The target is nicotinamide-nucleotide adenylyltransferase from Candidatus Bathyarchaeota archaeon.

Target sequence: MVKRGLYVGRFQPFHLGHLGAIKDILKEVDELVIVIGSAQYSHNVNNPFTAGERLVMIRRALKEAGIPDSKFWIVPVPDVHLHMMWVSAVEGYTPPFNVVYSNEPLTRRLFMEAGYEVRNIPFYERRLYSSTEIRERMLKNKSWEELVPKSVAAFIKEIDGVNRLRDLVKSDKV

Starting binder, a 66-residue minibinder: SEKEKRDALLMVKLTVDLQIMFKLGIISEEELEKYVLIDDVKDIKAIVDFVASNKKFRDYMEAKSQ

Folding the sequences together gives this model.
Amino acid sequence: MVKRGLYVGRFQPFHLGHLGAIKDILKEVDELVIVIGSAQYSHNVNNPFTAGERLVMIRRALKEAGIPDSKFWIVPVPDVHLHMMWVSAVEGYTPPFNVVYSNEPLTRRLFMEAGYEVRNIPFYERRLYSSTEIRERMLKNKSWEELVPKSVAAFIKEIDGVNRLRDLVKSDKV
Amino acid sequence: SEKEKRDALLMVKLTVDLQIMFKLGIISEEELEKYVLIDDVKDIKAIVDFVASNKKFRDYMEAKSQ
């Protein structure tokens, strides 16, 4: 029996806090389904990256960290209007999973009500990482690369992601 | 727009299917990365058709739905 966990994030962008959580979860499960939430959004101030770009960030970061492909699935799931239907949407997009890892109260509640075991995300290194902080540093031309895996920093540069984000802010203010 | 919403959802579904195609060994890691980053409508439609016509993918999806 494969024990498969589920872990949800937006990954805008993927950062070292996410990587630490994934490593800790994989100590407890055989495989991990990594759900990219709000997958339909891109090219806006709060969601600059596409689901495909976020998938590539995660894949390259996990490969860089030595985590074999057999250990994970990366599954984008769009938002739904009715919260009570979101678990069904996740189930429809993913392979089966046995345990959910989330510290987000609504996510935890929805999965608990659907009958899943829900665990807190394992503690990792006591540093707090934030995709919002990383995006703010990009906008203010402050150092951000040390907050993400090297492969993710390289990919964001490859797609000209910092300039994309700056252009989005300019268009949003119009 | 409603068109932009439909296109976004199409890309989400295609990204899920491409991950499965990779897991099944039908496409390489390099092909997976290339395809999930595509933004040209003609190329997207070609990839959708490629995925939909693949027997191994269809067999997997049918078995999953059982």

Every structure and every change in binding described here is computed from models, and none of it has been tested in the laboratory.

Would p.Ile44Gln together with p.Val51Tyr strengthen how the binder grips the target? Both residues sit in the binder's helix 3, and neither has a steady contact with the target in the starting design, which serves as the first parent, meaning the best design so far. Yes, the pair is predicted to strengthen binding, and both mutations carry forward into the new parent. Yet Gln44 and Tyr51 don't touch the target either. The new contacts appear in helix 4, where the binder's Tyr60 now packs against the target's Trp73, and Lys64 adds hydrogen bonds to the backbone of Glu91 and Thr94. How the helix 3 mutations lead to this isn't visible in the contacts, and the two were never tried apart, so neither earns the credit alone.

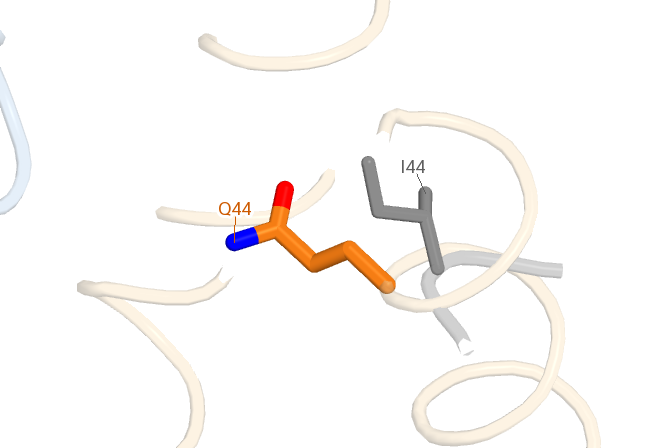
Close-up of p.Ile44Gln, with the old side chain gray, the new one orange and the target's residues blue wherever they are drawn; here none is close enough to be drawn. Only one of the repeated predictions is pictured each time, with dashes for its possible hydrogen bonds; some don't hold up in repeat predictions, and the text doesn't count them.

Which direction does the affinity for the target move with p.Val12Phe? Val12 lies in the binder's helix 1, where it nestles against the target's Ala39, Gln40, Pro76 and Pro78. Downward, according to the models, so the parent stays as it is. Phe12 keeps all four neighbors and adds Tyr93, but the binder's Val16, one turn along the helix, loses its own contacts with Pro76 and Tyr93. The larger ring probably crowds a place that the compact valine fills well. More contacts for one residue need not mean a better interface.

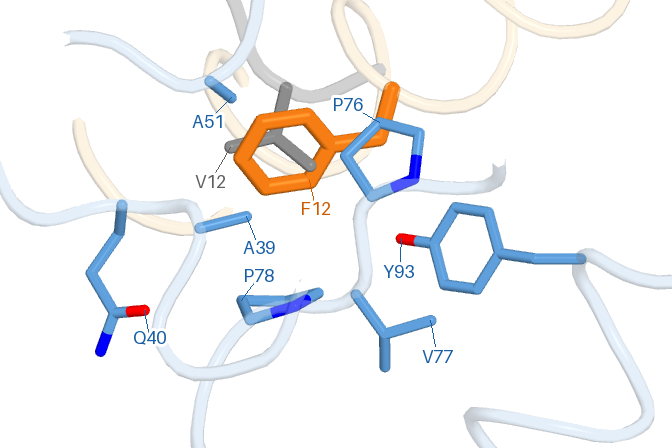
Close-up of p.Val12Phe, with target residues including Ala39, Gln40, Pro76, Pro78 and Tyr93.

Is p.Lys64Ser harmful or helpful to the complex with the target? Lys64, in the binder's helix 4, hydrogen-bonds to the backbone of the target's Glu91, Gly92 and Thr94 and lies against Gly92 and Tyr93. Neither; the prediction is roughly neutral, and the parent is kept. Ser64 is too short to hold on to any of these contacts. Meanwhile helix 1 resettles slightly: Ala8 now meets Pro78, Leu9 trades Pro78 for Tyr93, and Met11 reaches Ala39, while Val12 lets go of Ala39 and Gln40. Small gains there may offset what the lysine gave.

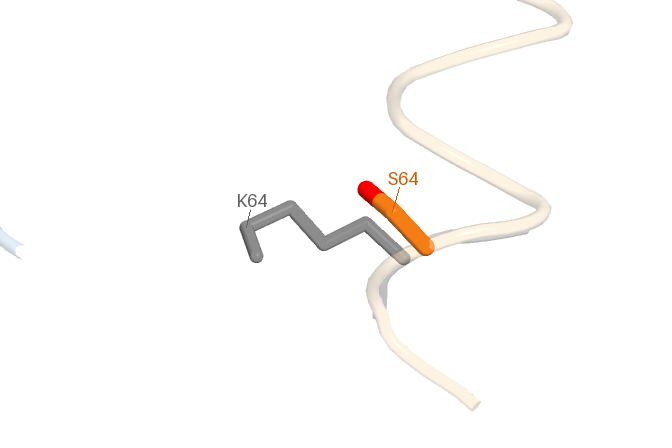
Close-up of p.Lys64Ser, with the old binder laid onto the new pose; no target residue is close enough to be drawn.

Would p.Lys64Arg strengthen how the binder grips the target? This step returns to the same helix 4 lysine and its bonds to the backbone of Glu91, Gly92 and Thr94. No, predicted binding stays roughly where it was, and the parent is unchanged. Arg64 still hydrogen-bonds to the backbone of Glu91 and Thr94 and now rests against Thr94, though it gives up Gly92. Arginine is also long and positively charged, so the likely reading is a swap of like for like.

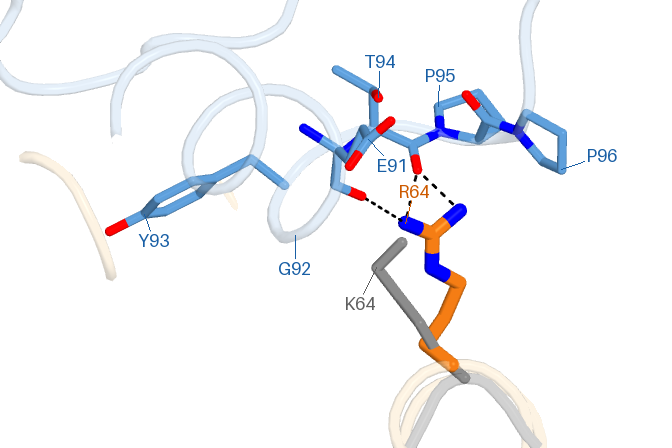
Close-up of p.Lys64Arg, with target residues including Glu91, Gly92, Tyr93 and Thr94.

Which direction does the affinity for the target move with p.Ala8Val and p.Lys23Asn together? Both positions are in helix 1 of the binder. Ala8 sits against the target's Gln40, while Lys23 hydrogen-bonds to the backbone of Asp69 and Phe72 and lies along Trp73. Downward, by the models' estimate, and the parent stands. Val8 still meets Gln40, but Asn23 loses both hydrogen bonds and only grazes Trp73. Asparagine is shorter than lysine and carries no charge, which probably accounts for the lost contacts. Since the mutations came as a pair, the weaker result can't be pinned firmly on either.

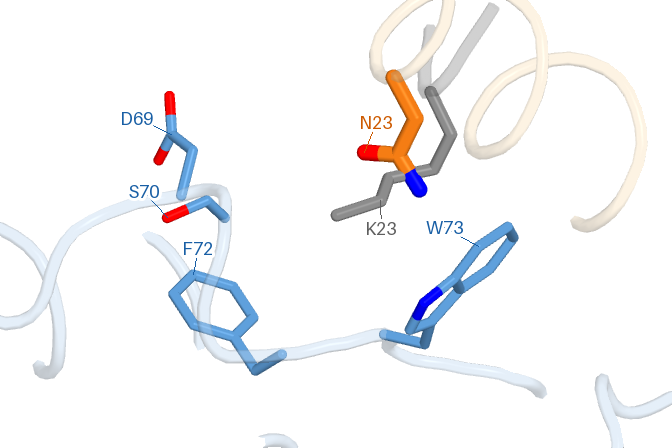
Close-up of p.Lys23Asn, with the target's Asp69, Ser70, Phe72 and Trp73.

Is p.Gln19Tyr harmful or helpful to the complex with the target? Gln19 is in the middle of the binder's helix 1, resting on the target's Trp73 and Ile74, which belong to a strand. Helpful, the models predict, and Tyr19 is carried forward in a new parent. It keeps Trp73 and Ile74, reaches Leu55 as well, and hydrogen-bonds to the backbone of Phe72 and Ile74. Leu32 loses its contact with Arg59, but the binder's Glu29 no longer sits uncomfortably near the like-charged Asp69. Tyrosine probably suits this spot because its ring can cover greasy neighbors while its hydroxyl offers a polar partner to the strand.

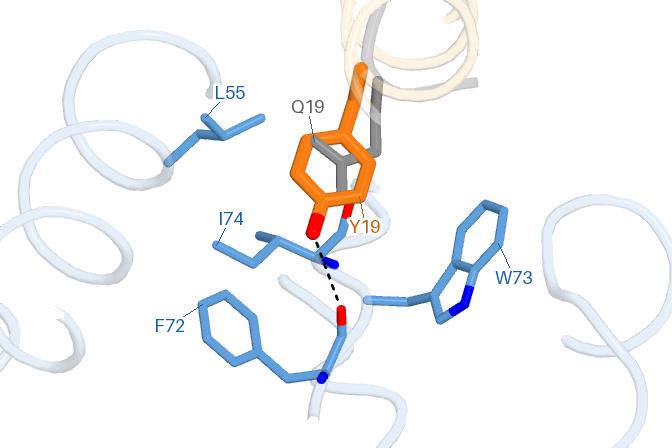
Close-up of p.Gln19Tyr, with the target's Leu55, Phe72, Trp73 and Ile74.

Would p.Tyr19Asp with p.Leu32Met strengthen how the binder grips the target? Tyr19 holds the contacts just described. Leu32, in helix 2, makes only slight contact with the target's Leu55 and Arg59. No, the pair is predicted to weaken the grip, and the parent keeps its tyrosine and leucine. Asp19 gains a salt bridge with Arg59 but loses Trp73, Ile74 and both backbone hydrogen bonds. Met32 packs more fully on Leu55 and Arg59, and Lys23 gains a salt bridge with Asp69, while Glu29 loses its own with Arg59 and Tyr60 leaves Trp73. A small, charged side chain is likely a poor replacement for an aromatic ring here, though the two mutations weren't separated.

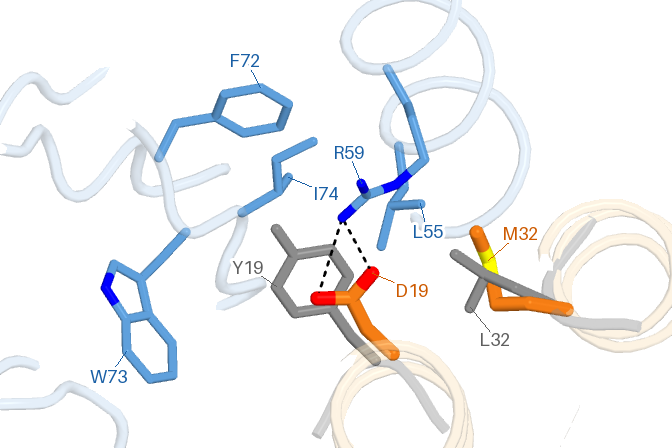
Close-up of p.Tyr19Asp and p.Leu32Met, with the target's Leu55, Arg59, Phe72, Trp73 and Ile74.

Which direction does the affinity for the target move with p.Glu33Trp? Glu33, in the binder's helix 2, packs on the target's Val56 and Arg60 and forms a salt bridge with Arg60. Sharply downward in the prediction, so the parent is retained. Trp33 still packs on Val56 and Arg60, so contact area alone isn't what is missing. The salt bridge is gone, and the binder's Leu9 and Glu29 lose their packing on Gln40 and Arg59. Losing a negative charge beside a positive arginine is the likely cost.

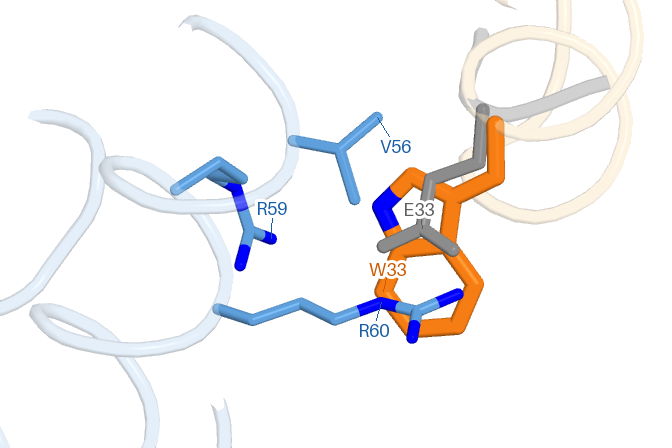
Close-up of p.Glu33Trp, with the target's Val56, Arg59 and Arg60.

Is p.Thr15Ile harmful or helpful to the complex with the target? Thr15 sits in helix 1 of the binder and touches the target's Pro76. Harmful, and by a wide margin in the models; the parent remains. Ile15 has no steady contact with the target, Leu9 loses Gln40, and Lys64 drops its hydrogen bond to the backbone of Thr94. Isoleucine is bulkier than threonine and may fit less easily, but these few lost contacts don't really explain so large a fall.

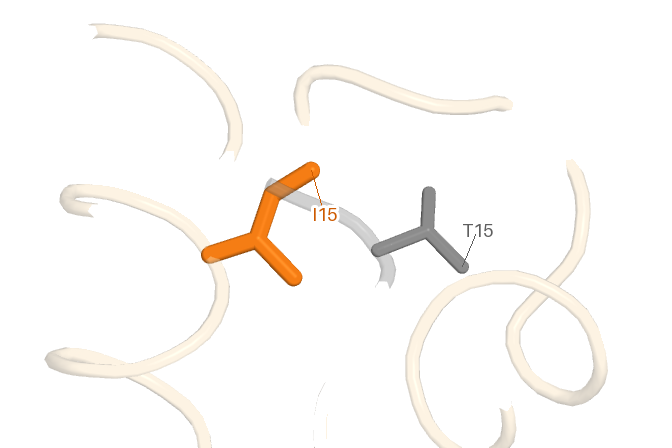
Close-up of p.Thr15Ile, with the old binder laid onto the new pose; no target residue is close enough to be drawn.

Would p.Ala8Lys strengthen how the binder grips the target? Ala8, near the start of helix 1, packs on the target's Gln40. No, it is predicted to weaken the grip severely, and the parent keeps its alanine. Lys8 finds no steady contact, and Leu9 next door also lets go of Gln40. A long, charged chain probably can't settle where a small one lies close to the target. The earlier valine at this position did keep its contact with Gln40.

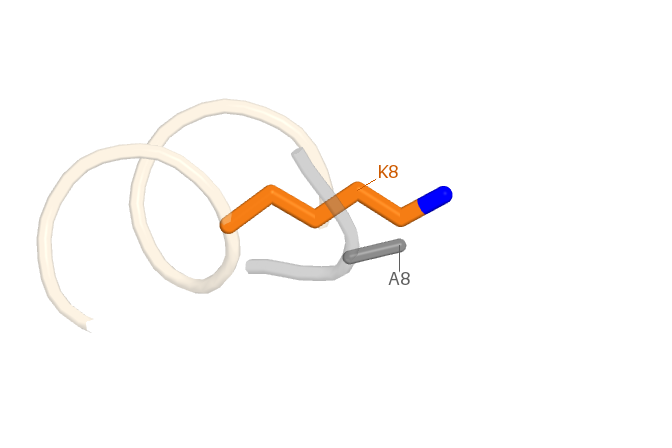
Close-up of p.Ala8Lys, with the old binder laid onto the new pose; no target residue is close enough to be drawn.

Which direction does the affinity for the target move with p.Tyr19Ser plus p.Leu37Lys? Tyr19 covers Leu55, Trp73 and Ile74 and bonds to the strand's backbone. Leu37, in helix 2, packs on the target's Glu53, Val56 and Phe155. Downward, the models suggest, so the parent holds. Ser19 keeps only a hydrogen bond to the backbone of Ile74. Lys37 still packs on Phe155 and gains a salt bridge with Glu158, but it sits near the like-charged Arg60 and gives up Val56. Less greasy surface is buried at both sites, a likely reason that doesn't tell us which mutation matters more.

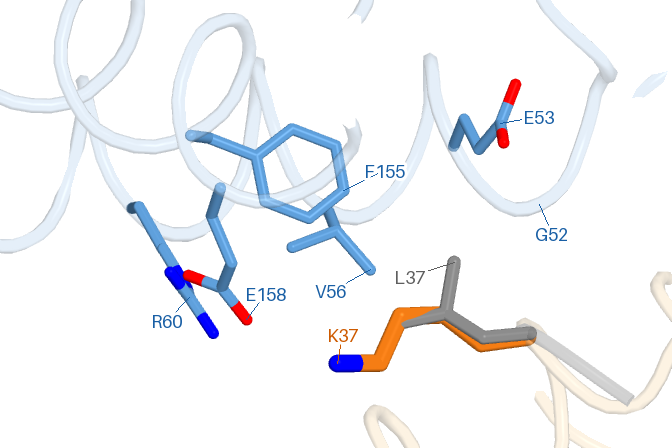
Close-up of p.Leu37Lys, with target residues including Glu53, Val56, Arg60, Phe155 and Glu158.

Is p.Glu29Gly harmful or helpful to the complex with the target? Glu29, in the binder's helix 2, forms salt bridges with the target's Arg59 and Lys63. Neither; it is modelled as roughly neutral, and the parent stays. Gly29 has no side chain and hardly meets Arg59. However, the binder's Glu33 picks up a salt bridge with Arg59, and Leu32 packs on Leu55. A neighboring negative charge may be covering for the missing one.

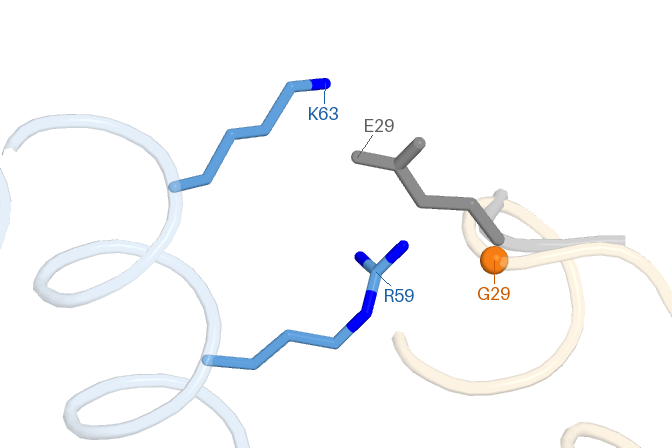
Close-up of p.Glu29Gly, with the target's Arg59 and Lys63.

Would p.Phe22Pro and p.Glu33Tyr strengthen how the binder grips the target? Phe22, in helix 1, packs on the target's Arg59 and Asp69, while Glu33 has its salt bridge with Arg60. No, the predicted grip is far weaker, and the parent is kept. The whole binder shifts in the model. Pro22 makes no steady contact, whereas Tyr33 packs on Val56 and Arg59 and hydrogen-bonds to Arg59. Proline tends to disrupt helices, which may contribute, but the loss of Glu33's charge may too, and the pair doesn't separate them.

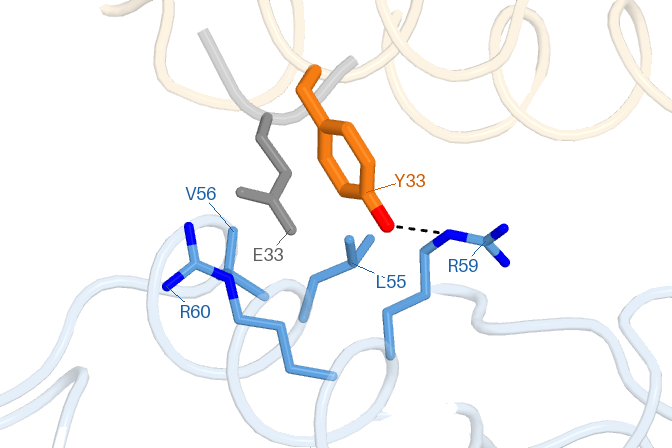
Close-up of p.Glu33Tyr, with the target's Leu55, Val56, Arg59 and Arg60.

Which direction does the affinity for the target move with p.Val36Asn and p.Leu37Phe? These neighbors sit in helix 2: Val36 against the target's Gly52, Leu37 against Glu53, Val56 and Phe155. Far downward in the prediction, leaving the parent in place. The binder's pose shifts again, Asn36 touches nothing steadily, and Phe37 ends up with only a glancing contact with Pro76. Polar asparagine and bulkier phenylalanine may both fit poorly, but their shares can't be told apart.

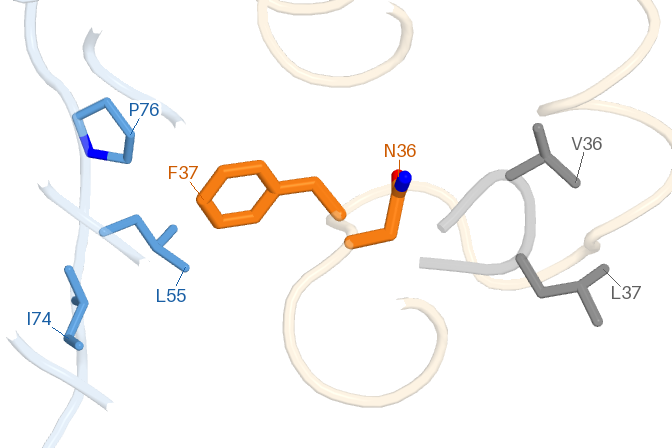
Close-up of p.Val36Asn and p.Leu37Phe, with the old binder laid onto the new pose and the target's Leu55, Ile74 and Pro76.

Is the pair p.Tyr19Ile and p.Val36Tyr harmful or helpful to the complex with the target? Tyr19 has its packing and hydrogen bonds in helix 1, and Val36 its contact with Gly52 in helix 2. Harmful, and heavily so by the models' reckoning; the parent is unchanged. Ile19 keeps Trp73 but loses Leu55, Ile74 and the backbone bonds. Tyr36 actually gains Leu55 and Val56 alongside Gly52. Isoleucine is greasy but can't hydrogen-bond through its side chain, a plausible part of the loss, with Tyr36's share unknown.

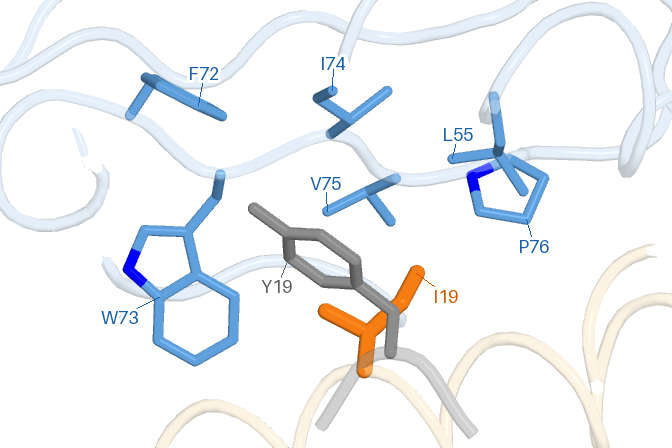
Close-up of p.Tyr19Ile, with target residues including Leu55, Phe72, Trp73 and Ile74.

Would p.Glu33Met with p.Leu37Tyr strengthen how the binder grips the target? Both lie in helix 2, with Glu33 paired to Arg60 and Leu37 packed on Glu53, Val56 and Phe155. No, binding is expected to weaken greatly, and the parent survives. Met33 touches only Val56, and Tyr37 swaps Glu53 and Val56 for Ile159 while keeping Phe155. The missing charge at Arg60 is again a likely factor, though not an isolated one.

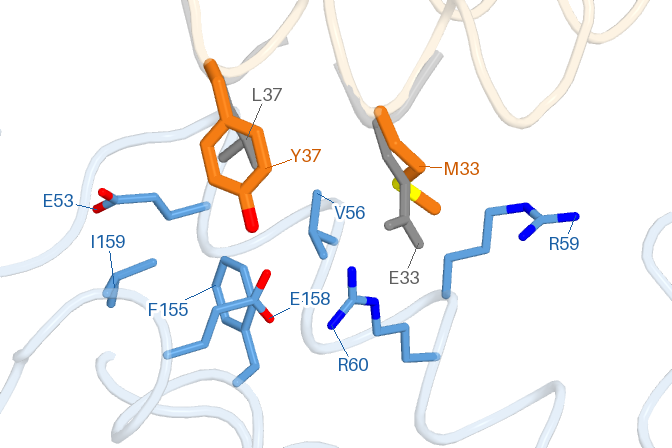
Close-up of p.Glu33Met and p.Leu37Tyr, with target residues including Val56, Arg60, Phe155 and Ile159.

Which direction does the affinity for the target move with p.Glu29Trp? This is the helix 2 glutamate that pairs with the target's Arg59 and Lys63. Steeply downward, the models predict, so the parent is not replaced. The modelled complex is too uncertain for any new contacts to be read from it. Since glycine is tolerated here, the missing charge alone seems an insufficient explanation; tryptophan's bulk is the likelier problem.

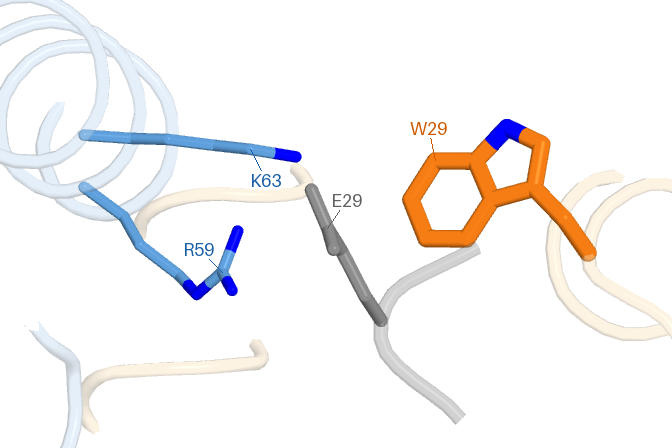
Close-up of p.Glu29Trp, laid onto the earlier design's pose, with the target's Arg59 and Lys63.

The best design overall is therefore the parent that carries p.Gln19Tyr, p.Ile44Gln and p.Val51Tyr, predicted to bind far better than the starting binder.

Final binder sequence: SEKEKRDALLMVKLTVDLYIMFKLGIISEEELEKYVLIDDVKDQKAIVDFYASNKKFRDYMEAKSQ

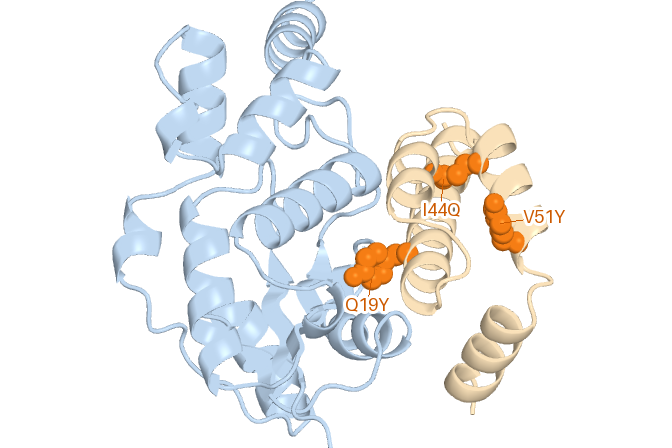
The whole final complex, with the target pale blue, the binder pale orange and the side chains that differ from the start shown as orange spheres.

What, then, does this target want from a binder? The predictions favor a first helix that lies close to the target's Gln40, Pro76 and Trp73. They prefer alanine to lysine at position 8, valine to phenylalanine at 12, and threonine to isoleucine at 15. Position 19 favors tyrosine, which combines a broad ring with hydrogen bonding; glutamine ranks lower, and aspartate, serine and isoleucine all appear in weaker pairs. Lysine at 23 looks worth keeping, although its replacement was tested only alongside another mutation.

On helix 2, position 33 wants a negative charge facing Arg60: tryptophan alone is very costly, and methionine and tyrosine appear in pairs that fare just as badly. Valine at 36 and leucine at 37 seem well suited to their greasy surroundings, but every test there was paired, so that advice is tentative. Position 29 tolerates glycine but not tryptophan, and position 64 accepts lysine, arginine or serine. Above all, the predictions advise against adding bulk where the fit is already close, or giving up a charge that faces an arginine unless a neighbor can cover for it.